The target was a methyltransferase type 11 domain-containing protein from Actinomycetes, with the sequence: MKMLHVDEDELWRETLVGLSGEVVELGCRDGRTFPTYPAAVTGVHAFEPDPLLRHRARAVAAWTATPVWVRDDPVEALPLDTASIDGAVLHLLLSRCPDPAVVVAELARVVRTSGRLVILEHAGSDDPDALAAVRAGGFSVDTWRTHDPAGLRVVAGAIRAAR

The starting design was an 84-residue minibinder: MSLEEKVIRKAIKYAKRARESGDDEYQYQWTQLKAWVKQGNYEPAEEFLRKHGFDSPEERELMIEFLSDGSFLRLFALFYEAAR

Folding the sequences together gives this model.
């Protein structure tokens, strides 16, 4: 018997399993992802535009073994050095941005060559702009899966192409 | 009170402040401590602990051990949620 719904925590773990080193998470919301990062992740710089969600995320971060800094800097201008980040997570953010290309450009700047990008977004019927923006920013999408756990559509990870 | 119990109580206290505080400094300090230990950068971790009430070398050494084993912090979180 196959369930149509996937345990949300198991979905996050499955999606994030390839991440290691220093990670940036854009759109961390209330921090549900933080406990699911693999042990190879040494630190997470998490950004969320909504201050109520940031407050909740800080509560989760306090109890998470992975070091997580929840930041209030704008996602369009990350306070991170070029090529300093090993992996990135776009978490339910691009649908909330007026210009996803700006956000993806910042990710492309901070993520090192051959760094991993994971996209956790609602895959709406007309959401090609997010995928197009990711590809235009220099990321290869090598896996594109849709999960449908209770109305959430989760998009497969991408790997940044060598420059 | 055993050494472990003292250290666990102090760890819970700081994690609770980081969770409940509107003061970004506590969240930053707690995260920075975890990062130092995960990186193997024990000198600043030890100094931080000494400044924040981990008075004996044994307390600091045990706390660093706890932070090195992320599963133990996960157990603390479960304990704290159950004890609300």
């Amino acid at each position: 018997m196959k369930m149509l719904h996937v345990d949300e925590d198991e979905l996050w773990r499955e999606t994030l399993v390839g991440l290691s080193g220093e990670v940036v998470e854009l759109g961390c919301r209330d921090g549900r992802t933080f406990p699911t990062y693999p042990a190879a992740v040494t630190g997470v710089h998490a950004f969320e535009p909504d201050p109520l969600l940031r407050h909740r995320a800080r509560a989760v971060a306090a109890w998470t073994a992975t070091p997580v800094w929840v930041r209030d800097d704008p996602v369009e201008a990350l306070p991170l050095d070029t090529a300093s980040i090993d992996g990135a997570v776009l978490h339910l953010l691009l649908s909330r941005c007026p210009d996803p290309a700006v956000v993806v450009a910042e990710l492309a700047r901070v993520v090192r060559t051959s760094g991993r990008l994971v996209i956790l977004e609602h895959a709406g019927s007309d959401d090609p702009d997010a995928l197009a923006a990711v590809r235009a920013g220099g990321f290869s999408v090598d896996t594109w899966r849709t999960h449908d756990p209770a109305g959430l559509r989760v998009v497969a990870g991408a790997i940044r192409a060598a420059r | 009170m055993s050494l472990e119990e003292k250290v666990i109580r102090k760890a819970i206290k700081y994690a609770k402040r980081a969770r409940e505080s509107g003061d970004d400094e506590y969240q930053y300090q707690w995260t920075q401590l975890k990062a130092w230990v995960k990186q193997g950068n024990y000198e600043p971790a030890e100094e931080f602990l000494r400044k924040h009430g981990f008075d004996s070398p044994e307390e600091r050494e045990l706390m660093i051990e706890f932070l090195s084993d992320g599963s133990f912090l996960r157990l603390f979180a479960l304990f704290y949620e159950a004890a609300r």

The site comprised a helical stretch of the target carrying Arg58, Ala61, Ala62 and Trp63, a loop from Thr64 to Pro67, and a strand from Val68 to Arg71, with Ala39 and Thr42 nearby. The binder's second helix lay across it, while its first and fifth helices met the target's Trp63. All structures and changes in binding described here were predicted, and none was measured. Each step was compared with the baseline, the best design up to that point.

## Step 1: Lys34, Lys38 and Ala77

With alanine in place of the binder's Lys34, methionine in place of Lys38 and leucine in place of Ala77, the design was far less likely to bind, by the model. No reliable complex emerged. Lys34 had hydrogen-bonded to the target's backbone at Ala61 and Thr64, Lys38 to that of Ala39, and Ala77 had touched Trp63. Neither lysine's replacement could donate such bonds, a plausible cost, though the three mutations could not be separated.

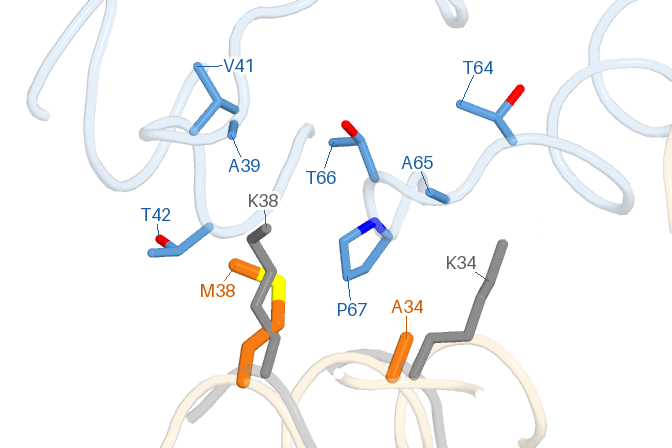
Methionine at 38 and alanine at 34, laid onto the earlier pose near the target's Ala39, Thr64 and Pro67, with old side chains gray, new ones orange and target residues blue. Each close-up shows one of several predicted models, with close polar atoms joined by dashes; a bond that most other predictions lack is treated as absent in the text.

## Step 2: Thr31

Glutamine in place of Thr31, in the second helix, made binding more likely in the model, and became the baseline. Threonine had rested against the target's Pro67, Val68 and Trp69, hydrogen-bonding to the Val68 backbone. Glutamine gave up Pro67 but kept the rest and also bonded to the Ala61 backbone, so its longer reach probably helped. The binder's Tyr28 and Gln32 also gained contacts with Trp69.

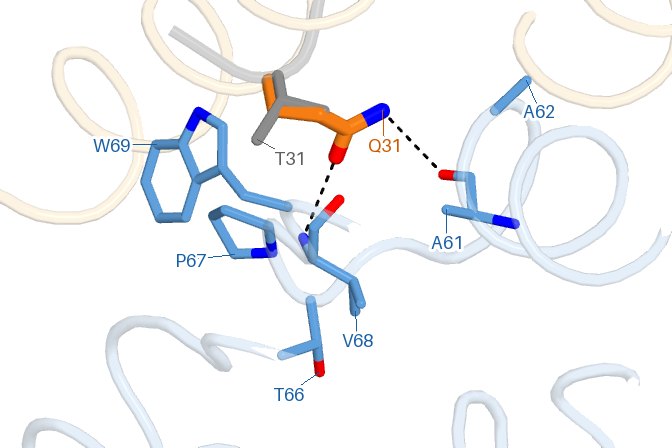
Glutamine in place of Thr31, with the target's Ala61, Val68 and Trp69.

## Step 3: Leu73

Methionine in place of Leu73, in the fifth helix, left the design about as likely to bind, by the model, and was not retained. Both hydrophobic side chains touched the target's Trp63 and Ala65. Methionine also reached Thr64, and the binder's Gln27 bonded to the Val70 backbone, without evident benefit.

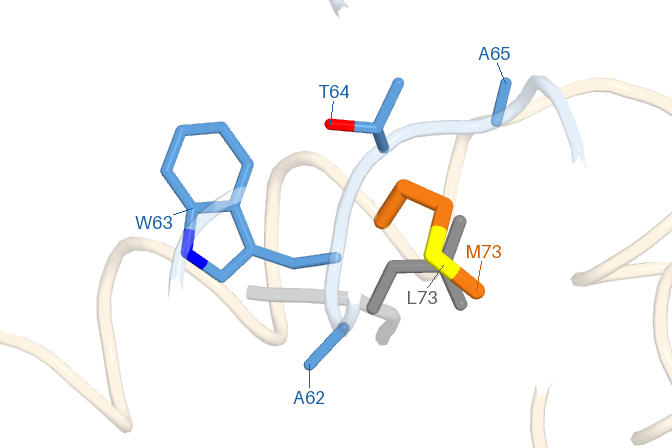
Methionine in place of Leu73, with the target's Trp63, Thr64 and Ala65.

## Step 4: Gln27, Lys34 and Ala77

Lysine in place of Gln27, tyrosine in place of Lys34 and phenylalanine in place of Ala77 together made predicted binding much less likely. The model could not place the binder with confidence. The mutations put a positive charge where glutamine had met the target's Arg58, removed the amine that bonded to Ala61 and Thr64, and added bulk beside Trp63. Any might have contributed.

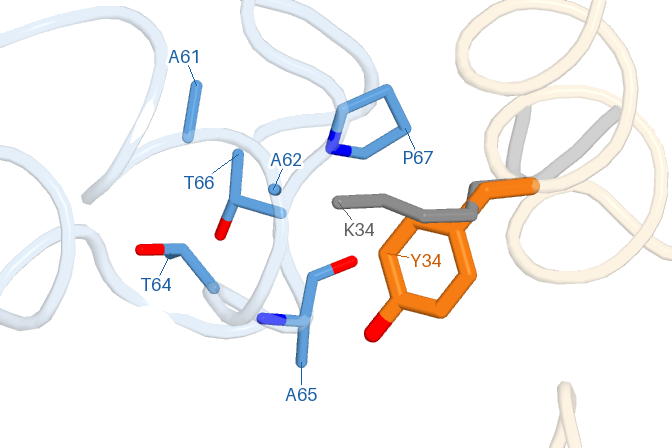
Tyrosine in place of Lys34, laid onto the earlier pose near the target's Ala61, Thr64 and Pro67.

## Step 5: Gln31

The model judged binding less likely with tyrosine in place of Gln31, and the baseline stood. The ring lay against the target's Pro67, Val68 and Trp69, but glutamine's backbone hydrogen bonds were gone. The binder shifted, gaining contacts with Ala59 and Val70 while its Tyr28, Gln32 and Ala35 each lost one with Trp69. The ring seemed to fit only by moving the binder.

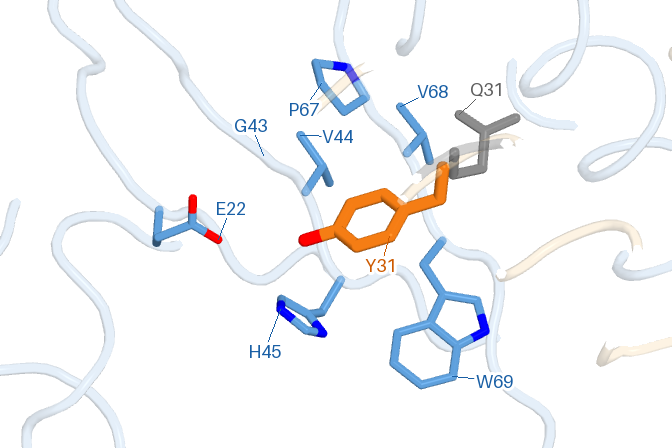
Tyrosine in place of Gln31, with the target's Pro67, Val68, Trp69 and nearby His45.

## Step 6: Gln31

Isoleucine in place of Gln31 was far less likely to bind, by the model, and was discarded. No dependable arrangement was found. Its branched hydrocarbon side chain could not reproduce glutamine's bonds to the target's backbone at Ala61 and Val68, which probably accounted for some of the loss.

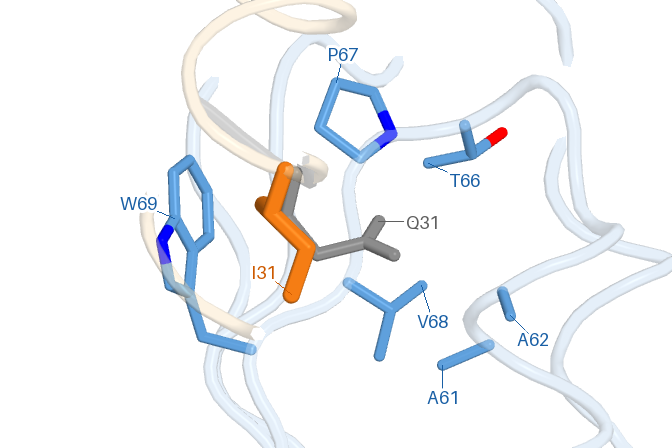
Isoleucine in place of Gln31, with the target's Ala61, Val68 and Trp69.

## Step 7: Lys38

Leucine in place of Lys38, in the second helix, lowered the modelled likelihood of binding and was not kept. Lysine had touched the target's Thr42 and Pro67 and bonded to the Ala39 backbone. Leucine retained only Pro67, and the binder's Gln31 no longer nestled against Ala61. The position appeared to benefit from a long side chain ending in a hydrogen-bond donor.

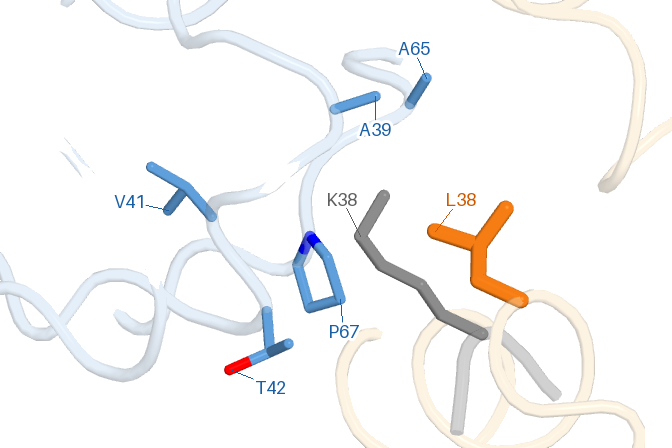
Leucine in place of Lys38, with the target's Ala39, Thr42 and Pro67.

## Step 8: Gln31

With methionine in place of Gln31, predicted binding became much less likely, and glutamine stayed. The complex was too uncertain to interpret. Methionine has similar length and flexibility but no amide, suggesting that hydrogen bonding to the target's backbone mattered more than reach alone. The contacts did not explain why it fared worse than tyrosine, which also lacked those bonds.

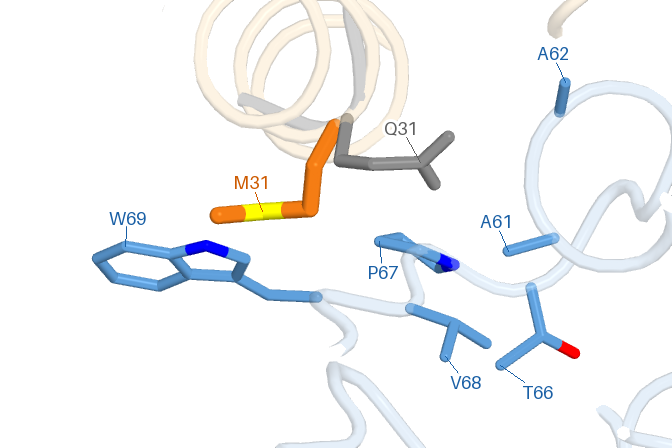
Methionine in place of Gln31, with the target's Ala61, Val68 and Trp69.

## Step 9: Trp30

Leucine in place of Trp30 gave a design that the model found far less likely to bind, so it was dropped. It yielded no trustworthy pose. This second-helix tryptophan had hydrogen-bonded to the backbone of the target's Ala62. Leucine has neither the indole NH nor the broad ring, and either loss might have mattered.

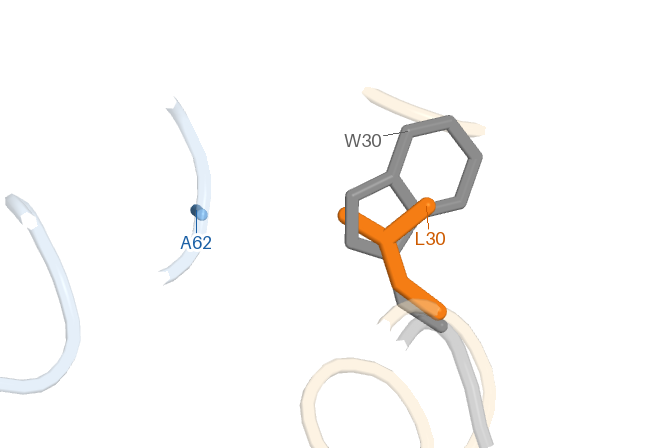
Leucine in place of Trp30, with the target's Ala62.

## Step 10: Gln31

Phenylalanine in place of Gln31 was less likely to bind, by the model, leaving the baseline unchanged. Like tyrosine, it met the target's Pro67, Val68 and Trp69, lost the backbone hydrogen bonds and displaced the binder. The same neighbouring contacts with Trp69 disappeared, and a new one between the binder's Ala11 and the target's Trp63 apparently did not compensate.

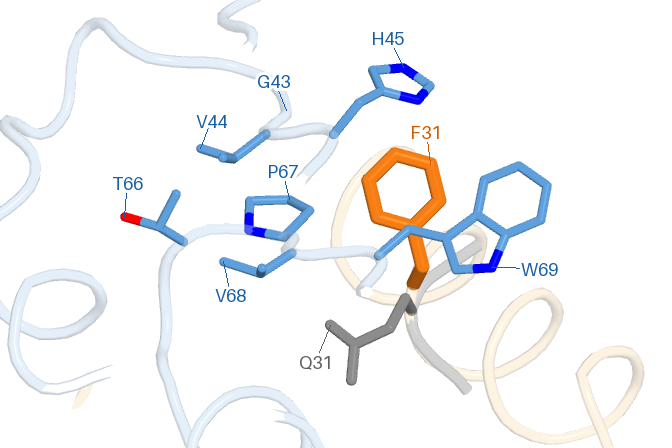
Phenylalanine in place of Gln31, with the target's Pro67, Val68, Trp69 and nearby His45.

## Step 11: Lys34

Arginine in place of Lys34 made binding far less likely in the model and was set aside. No convincing complex formed, although the charge was preserved. Lysine had lain against the target's Pro67 and bonded to the backbone at Ala61 and Thr64, where the helix ends. Its compact amine may have suited those carbonyls better than a broad, flat guanidinium group.

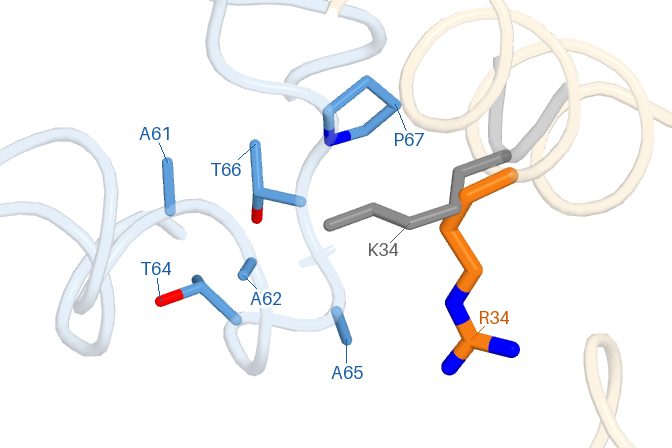
Arginine in place of Lys34, laid onto the earlier pose near the target's Ala61, Thr64 and Pro67.

## Step 12: Gln32

By the model, asparagine in place of Gln32 was more likely to bind, and it joined the baseline. Glutamine had simply leaned against the target's Trp69 from the second helix, whereas asparagine hydrogen-bonded to it. Shortening the side chain by one carbon probably positioned the amide better.

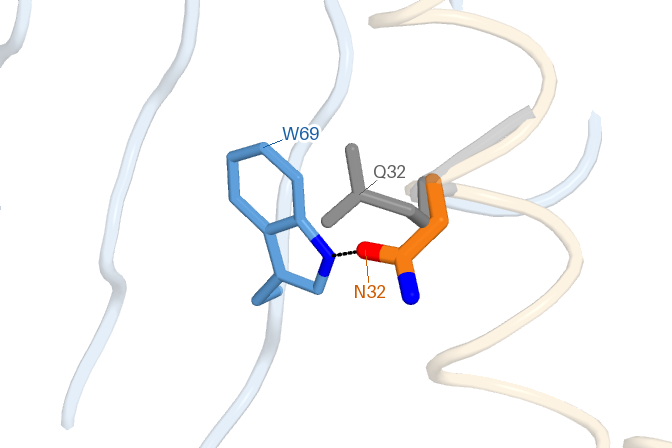
Asparagine in place of Gln32, with the target's Trp69.

## Step 13: Lys38

Glutamate in place of Lys38 sharply reduced the predicted likelihood of binding and was rejected. The binder's position became uncertain. A carboxylate cannot donate lysine's hydrogen bond to the target's Ala39 backbone and may be repelled by the carbonyl oxygen, which could explain why it fared worse than neutral leucine.

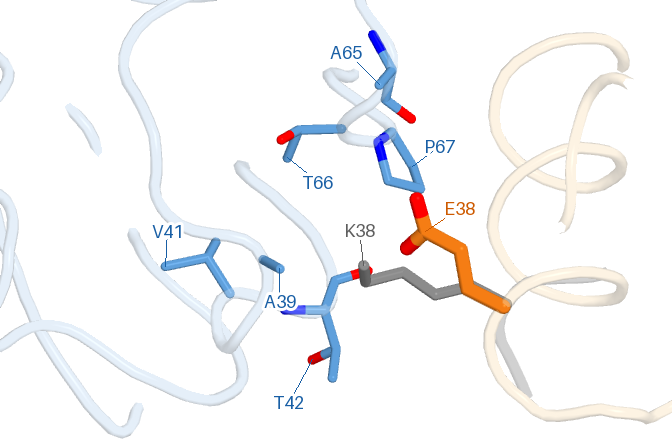
Glutamate in place of Lys38, laid onto the earlier pose near the target's Ala39, Thr42 and Pro67.

## Step 14: Tyr28

With lysine in place of Tyr28, the design was much less likely to bind, by the model, and tyrosine remained. No credible placement was obtained. This second-helix residue had lain against the target's Trp69 and Arg71, with a backbone hydrogen bond to Trp69. Lysine removed the aromatic surface and would have brought a positive charge near Arg71, both plausible penalties.

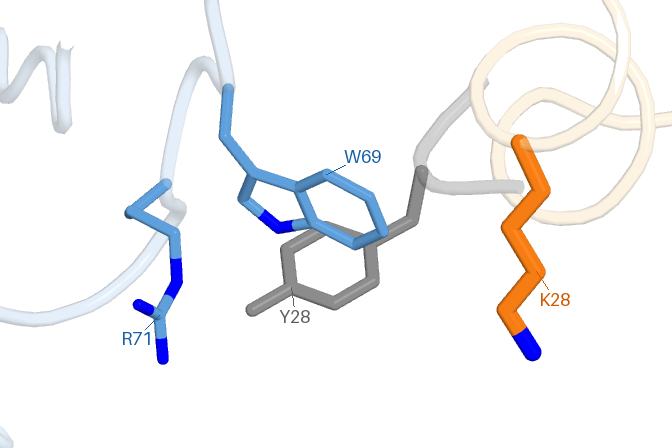
Lysine in place of Tyr28, with the target's Trp69 and Arg71.

## Step 15: Ala15

Isoleucine in place of Ala15, in the first helix, made modelled binding more likely and was carried forward. Alanine had touched only the target's Trp63, while isoleucine reached Ala62 as well. The binder's Phe72 came into contact with Trp63 as Ala77 and Tyr80 lost it. The larger hydrophobic side chain probably filled the space beside that ring better.

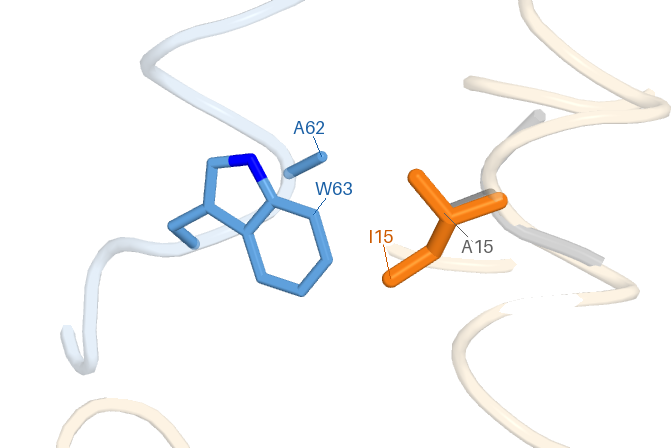
Isoleucine in place of Ala15, with the target's Ala62 and Trp63.

## Step 16: Gln27, Phe76 and Ala77

Histidine in place of Gln27, leucine in place of Phe76 and lysine in place of Ala77 together were more likely to bind, by the model, and all were kept. Histidine still met the target's Arg58 and added contact with Val70, including a hydrogen bond to its backbone. Leucine remained against Trp63, joined by Lys77 and Tyr80, and the binder's Asp24 gained packing against Arg58. Meanwhile Ile15 lost the target's Ala62, Gln31 its bond to Ala61, and Lys38 its contact with Pro67. No single mutation could be credited.

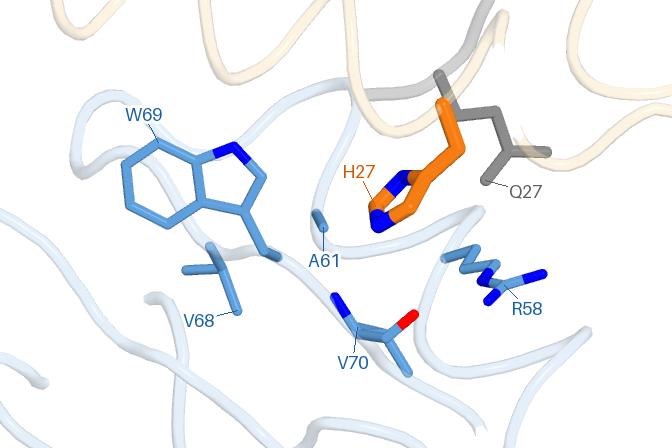
Histidine in place of Gln27, with the target's Arg58, Trp69 and Val70.

This last design was the best overall. By the model, it was far more likely to bind than the start, and its interface was confidently predicted. Its sequence was: MSLEEKVIRKAIKYIKRARESGDDEYHYQWQNLKAWVKQGNYEPAEEFLRKHGFDSPEERELMIEFLSDGSFLRLLKLFYEAAR

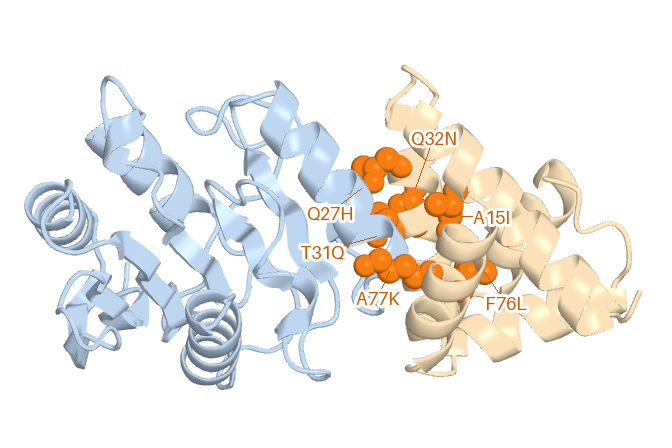
The final complex, with the target pale blue, the binder pale orange and the side chains that differ from the start as orange spheres.

The predictions favored a second helix that offered hydrogen bonds to the target's exposed backbone: the binder's Trp30 to Ala62, Gln31 to Val68, and Lys34 to Ala61, Thr64 and Thr66. Lysine was also preferred at 38, although it finally touched only Thr42. The target's Trp69 was best served by an aromatic tyrosine at 28 and a short amide at 32. Its Trp63 favored a larger hydrophobic residue at 15, with further cover from binder positions 73, 76, 77 and 80, and either leucine or methionine suited 73. The binder's Asp24 paired with the target's Arg58 but was never varied, and His27, Leu76 and Lys77 were supported only as a group. The changes to avoid, by the model, were hydrophobic or aromatic residues at 31, leucine at 30, lysine at 28, arginine at 34, and leucine or especially glutamate at 38.